User: The target is a carboxymuconolactone decarboxylase-like domain-containing protein, and the binder is a nanobody. How does the starting design sit on it?

Target: MSDIVKEFNDYRAKMNDKILADNNKIVKRIFNLDTNAFQAGALDKKTKELLGLVASTVLRCDDCVKYHLEASYNEGITKEEISEALGIATLVGGTIVIPHLRRAHEYWDAIEHHNSQG

Starting binder: QVKLEESGGGSVQAGGSLRLSCAASGHTDSSYAMGWFRQVPGKEREGVARIATSTGATWYADSVRDRFTISQDNAKNTVYLQMNSLKLEDTAIYYCTLYGRLTGRYGVFERVWGQGTQVTVSS

Expert: It lies against a mostly helical surface. With each chain numbered sequentially, not by an antibody scheme, the binder's CDR3 loop covers a patch including target R12, F31, D34, Y67 and E70. CDR1 and CDR2 gather around target E75, and framework residue F37 rests on the target's C-terminal end. All structures and binding effects here are computed, not measured.

User: Round 1 is G107R, in CDR3, where the glycine only grazes target R12. Will it let the binder engage the target more strongly?

Expert: Yes, more strongly, by prediction. R107 forms a salt bridge with target D34, lies against R12 and Y67, and hydrogen-bonds to R12 through its backbone. Filling this space with a complementary charge probably outweighs the hydrogen bonds lost at binder S31 and Y99. This becomes the baseline, the best design so far, on which further edits are made.

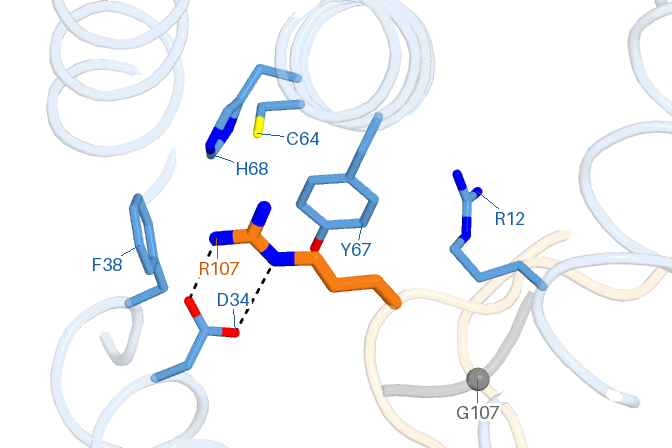
G107R near target R12, D34 and Y67, with the old binder laid onto the new pose, the old residue gray, the new orange and the target's residues blue. Here and below, any dashes link polar atoms that lie close in one sampled model; only those that persist from model to model count as bonds in the text.

User: Round 2 is R107Y, replacing the arginine paired with target D34. How is the thermodynamic favourability of binding affected?

Expert: It is predicted to be essentially unaffected. Tyrosine hydrogen-bonds to target D34, keeps the R12 and Y67 contacts and reaches F31, which may compensate for the salt bridge. The baseline keeps R107.

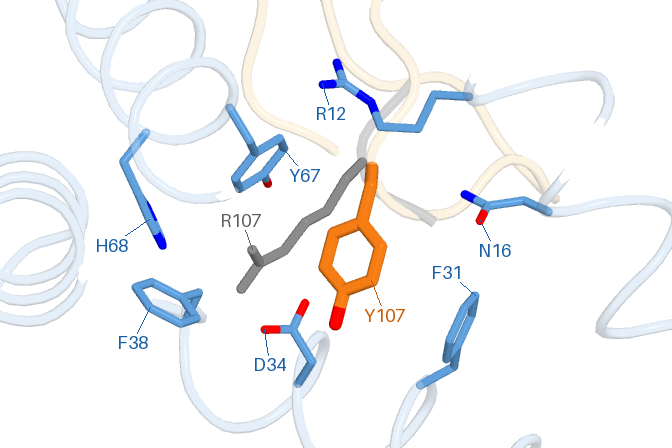
R107Y among target R12, F31, D34 and Y67.

User: Binder E110 has no steady contact with the target. Would binding be better or worse after E110R, in round 3?

Expert: Better, according to the prediction. R110 makes a salt bridge with target D10, so the charge reversal seems to put an unused acidic neighbour to work. E110R joins the baseline.

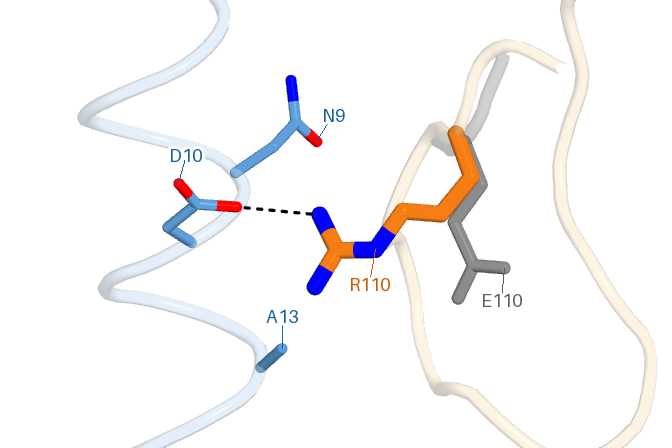
E110R beside target N9, D10 and A13.

User: Round 4 is Y99T. The tyrosine touches and hydrogen-bonds to target E70 and H114, and its backbone bonds to N74. Will threonine give stronger engagement?

Expert: Yes, the predicted gain is large, although T99 merely brushes target N74. Binder R111 now settles against target H114 and hydrogen-bonds to its backbone. Removing the bulky ring may let nearby residues fit better, though the contacts don't fully explain so large an effect. Y99T is carried forward.

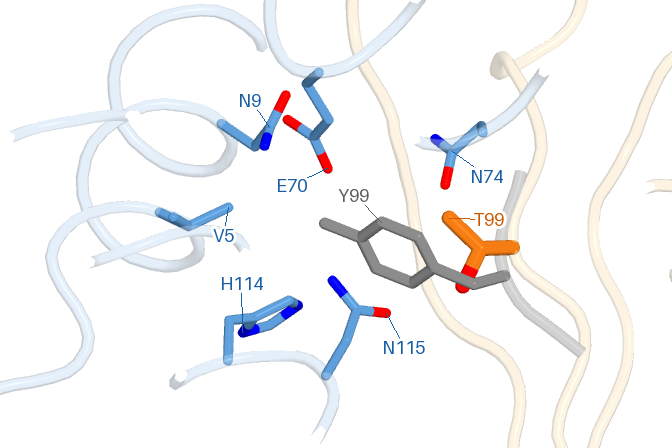
Y99T with target E70, N74 and H114.

User: Binder V108 rests against target N9, R12 and A13. What does round 5, V108T, do to the favourability of binding?

Expert: The computed favourability stays about level. The similarly sized threonine gains a hydrogen bond to target N16 but loses contact with R12, plausibly an even trade. V108 stays.

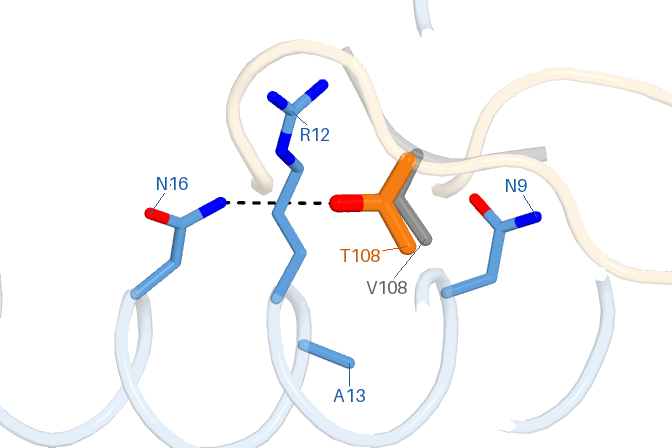
V108T beside target N9, R12, A13 and N16.

User: Round 6 is R50Y+V108L, changing that same valine and a CDR2 arginine that hydrogen-bonds to target Y73 and the N115 backbone. Better or worse?

Expert: Far worse, the prediction says. Y50 touches target Y73 but makes neither hydrogen bond. L108 loses contact with target N9, as does the backbone of binder F109. Either edit could be responsible, and neither is kept.

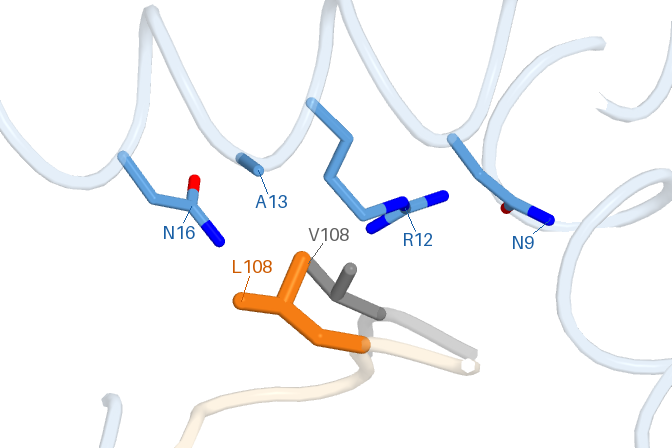
V108L with target N9, R12, A13 and N16.

User: Binder A57 sits against target G76. Will A57S, in round 7, strengthen engagement?

Expert: No, it is expected to bind about as strongly. Serine makes the same contact, and its hydroxyl appears to find no partner. The baseline keeps A57.

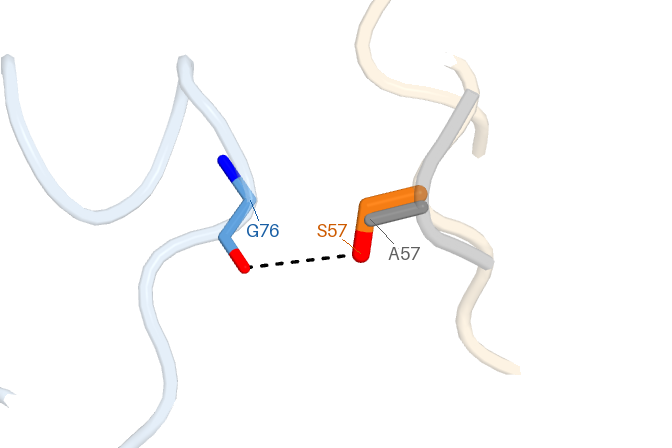
A57S next to target G76.

User: Round 8 repeats R107Y, now with E110R+Y99T in place. The arginine still pairs with target D34 and lies against R12 and Y67. How does favourability respond?

Expert: It is predicted to go down. Tyrosine again hydrogen-bonds to target D34 and touches F31 and Y67, but this time holds R12 only by the backbone bond. Without that side-chain packing, it may no longer make up for the salt bridge. An edit's effect can depend on the rest of the design. R107 stays.

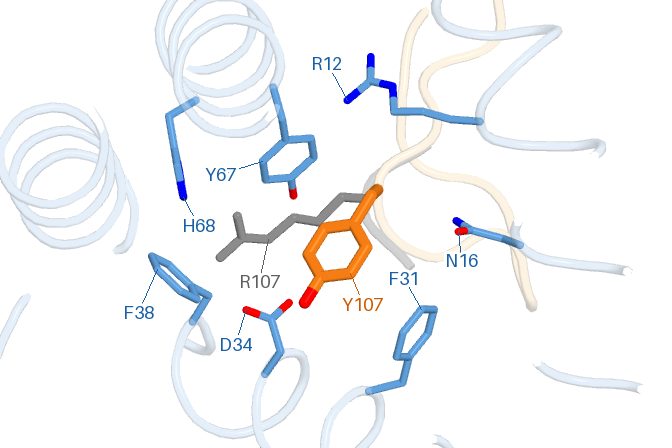
R107Y near target R12, F31, D34 and Y67.

User: Binder A52 touches target E75. Would binding be better or worse after A52L, in round 9?

Expert: Worse, as modelled. Leucine also reaches target N74, but binder S54 and T55 lose their hydrogen bonds to E75. The larger side chain probably crowds CDR2 out of position, so the baseline retains alanine.

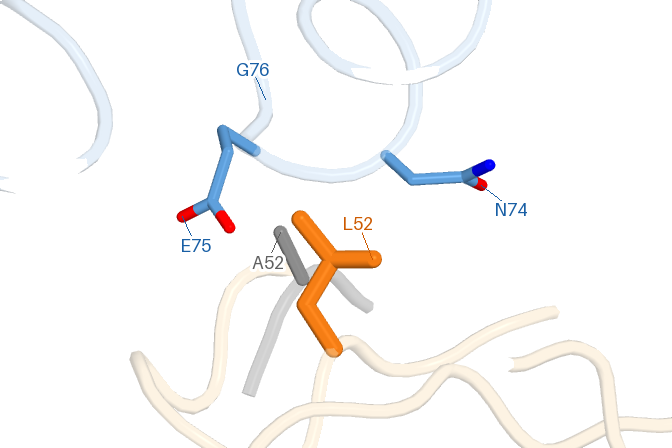
A52L beside target N74, E75 and G76.

User: Round 10 is Y106T+F109Y. Binder Y106 lies on target F31 and D34, and binder F109 on target Y67, E70, A71 and N74. Will the pair engage more strongly?

Expert: No, less strongly, by prediction. T106 keeps a backbone hydrogen bond to target N16 but leaves F31 and D34, while Y109 preserves phenylalanine's contacts. The missing ring at 106 is a plausible cause, but the edits aren't tested separately. Both are dropped.

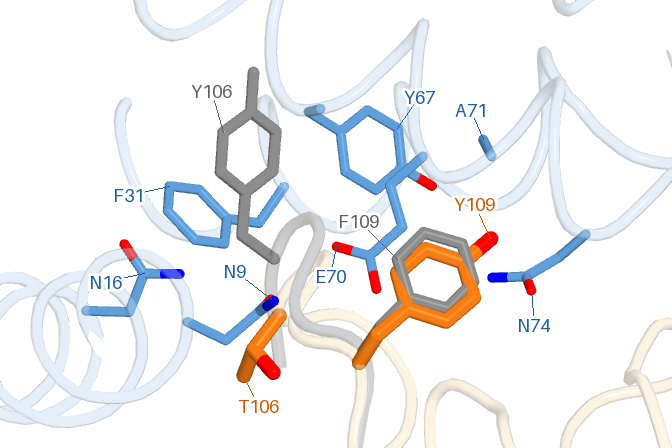
Y106T+F109Y with target N16, F31, Y67, E70 and N74.

User: Round 11 is R107E, again replacing the partner of target D34. How is favourability affected?

Expert: It falls steeply in the prediction. E107 still touches target Y67 and keeps the backbone bond to R12, but puts a negative charge beside D34. Repulsion would explain why glutamate fares worse than neutral tyrosine. The baseline is unchanged.

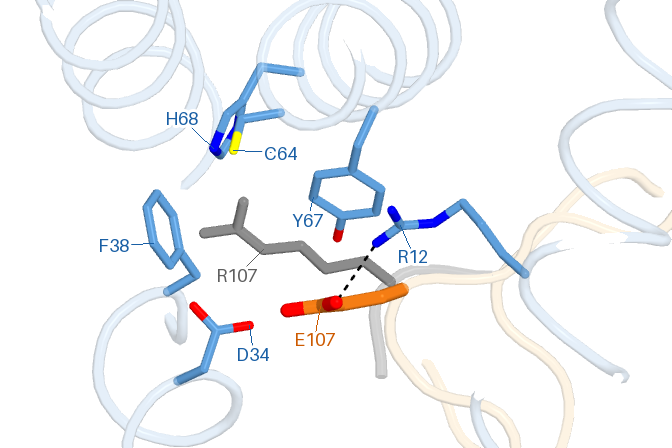
R107E among target R12, D34 and Y67.

User: Binder R101 forms a salt bridge with target E49 and a hydrogen bond with Y67, close to the positive K45. Better or worse after R101K, in round 12?

Expert: Neither, predicted binding is similar. Lysine loses the salt bridge but keeps the hydrogen bond and nestles against target Y67, which may balance out. R101 remains.

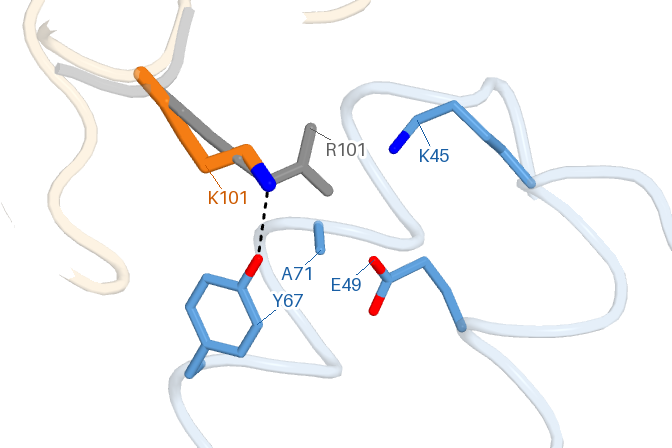
R101K near target K45, E49 and Y67.

User: Round 13 is R111P. The arginine leans on target H114 and bonds to its backbone. Will proline let the binder hold on more strongly?

Expert: No, modelled binding is much weaker. P111 has no lasting contact with the target. Proline cannot donate a hydrogen bond, and its rigid backbone may also distort CDR3. R111 is retained.

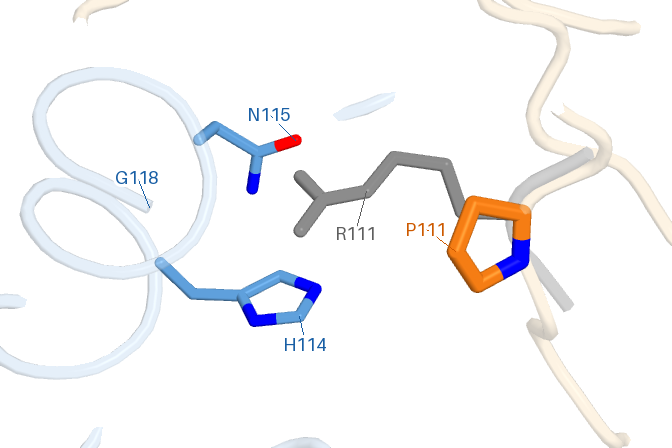
R111P with target H114, N115 and G118.

User: Round 14 is A52G+Y106F. The alanine touches target E75, and the tyrosine F31 and D34. What happens to favourability?

Expert: It is computed to go down. F106 keeps tyrosine's contacts, whereas G52 leaves target E75 and only skims N74. Lost packing or a looser CDR2 could be the cause, though the missing hydroxyl at 106 cannot be excluded. Neither edit is kept.

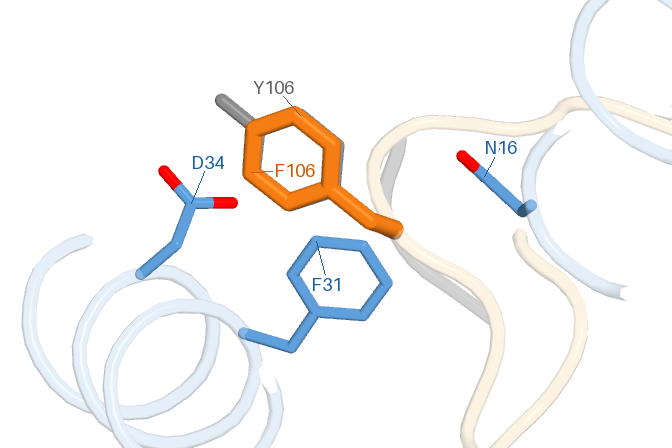
Y106F beside target N16, F31 and D34.

User: Round 15 is F109H, at the ring lying across target Y67, E70, A71 and N74. Would the binder bind better or worse?

Expert: Worse, on the prediction. Histidine gains a hydrogen bond to target E70 but loses N74, and binder R101 switches its salt bridge from target E49 to D34. This patch may prefer a larger, less polar ring. F109 stays.

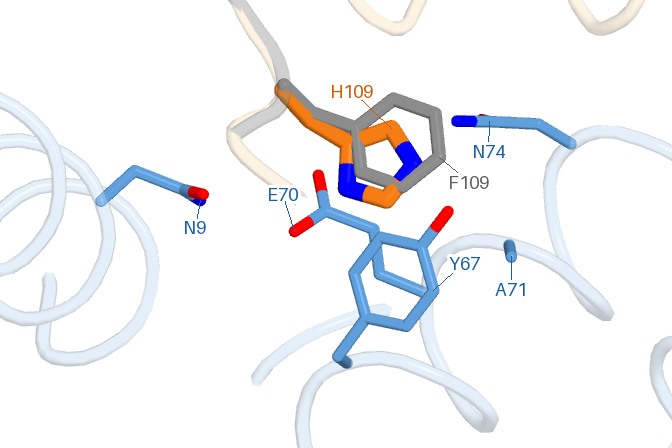
F109H among target Y67, E70, A71 and N74.

User: In CDR1, S31 touches target K45 and hydrogen-bonds to E75. Will S31V, in round 16, strengthen engagement?

Expert: No, the expected strength is about the same. Valine makes no steady contact, but binder Y32 now meets target K45, N74 and E75, perhaps covering the loss. The baseline keeps S31.

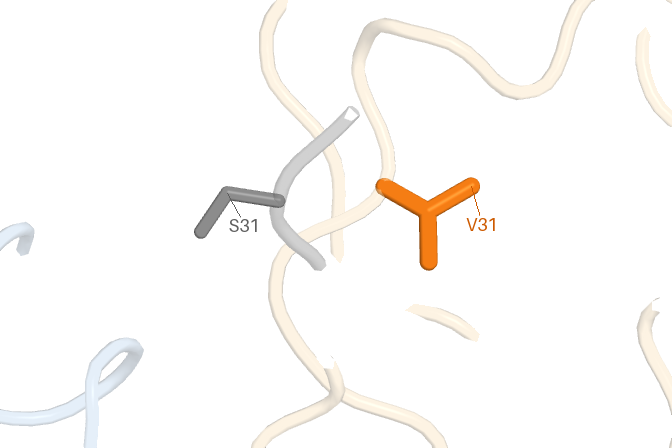
S31V, with the old binder laid onto the new pose and no target residue close enough to draw.

User: Round 17 is T55S+R105S. Binder T55 hydrogen-bonds to the backbone of target E75, and in this baseline binder R105 forms a salt bridge with target D17. How is favourability affected?

Expert: It is predicted to go up. S55 keeps threonine's hydrogen bond, while S105 exchanges the salt bridge for a hydrogen bond to target N16. A short polar side chain may cost less to hold in place than a flexible arginine, but neither edit can be credited alone. Both enter the baseline.

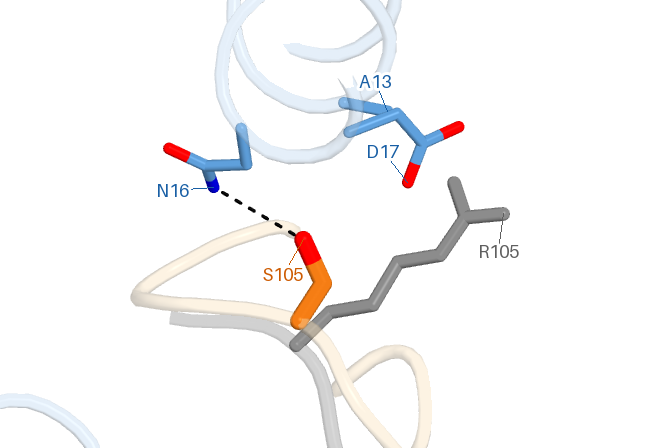
R105S near target A13, N16 and D17.

User: Which design is best overall?

Expert: The one carrying T55S+Y99T+R105S+G107R+E110R. It is predicted to bind far better than the start, and its interface is modelled with confidence.

Final binder: QVKLEESGGGSVQAGGSLRLSCAASGHTDSSYAMGWFRQVPGKEREGVARIATSSGATWYADSVRDRFTISQDNAKNTVYLQMNSLKLEDTAIYYCTLTGRLTGSYRVFRRVWGQGTQVTVSS

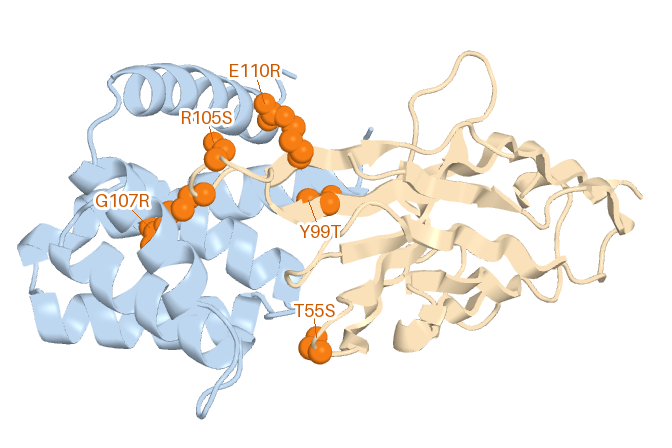
The final complex, with the target pale blue, the binder pale orange and the side chains that differ from the start as orange spheres.

User: What does this target want from a binder?

Expert: The predictions favour a CDR3 that brings positive charges to the target's acids: binder R107 to D34, R110 to D10, and R101 to E49, although lysine serves about as well at 101. They also favour binder R111 against target H114, and aromatic rings at 106 and 109, over target F31 and the Y67 patch respectively.

Elsewhere they lean toward small side chains in the binder: threonine over tyrosine at 99, valine or threonine at 108, and serines at 55 and 105, tested only together. Alanine at 52 appears to leave room for positions 54 and 55 to hydrogen-bond to target E75. Positions 31 and 57 tolerate the modest changes tried.

The predictions argue most strongly against an acid at 107, proline at 111 and the pair R50Y+V108L. They also disfavour leucine at 52, histidine at 109, Y106T+F109Y and A52G+Y106F, while tyrosine at 107 at best matches arginine.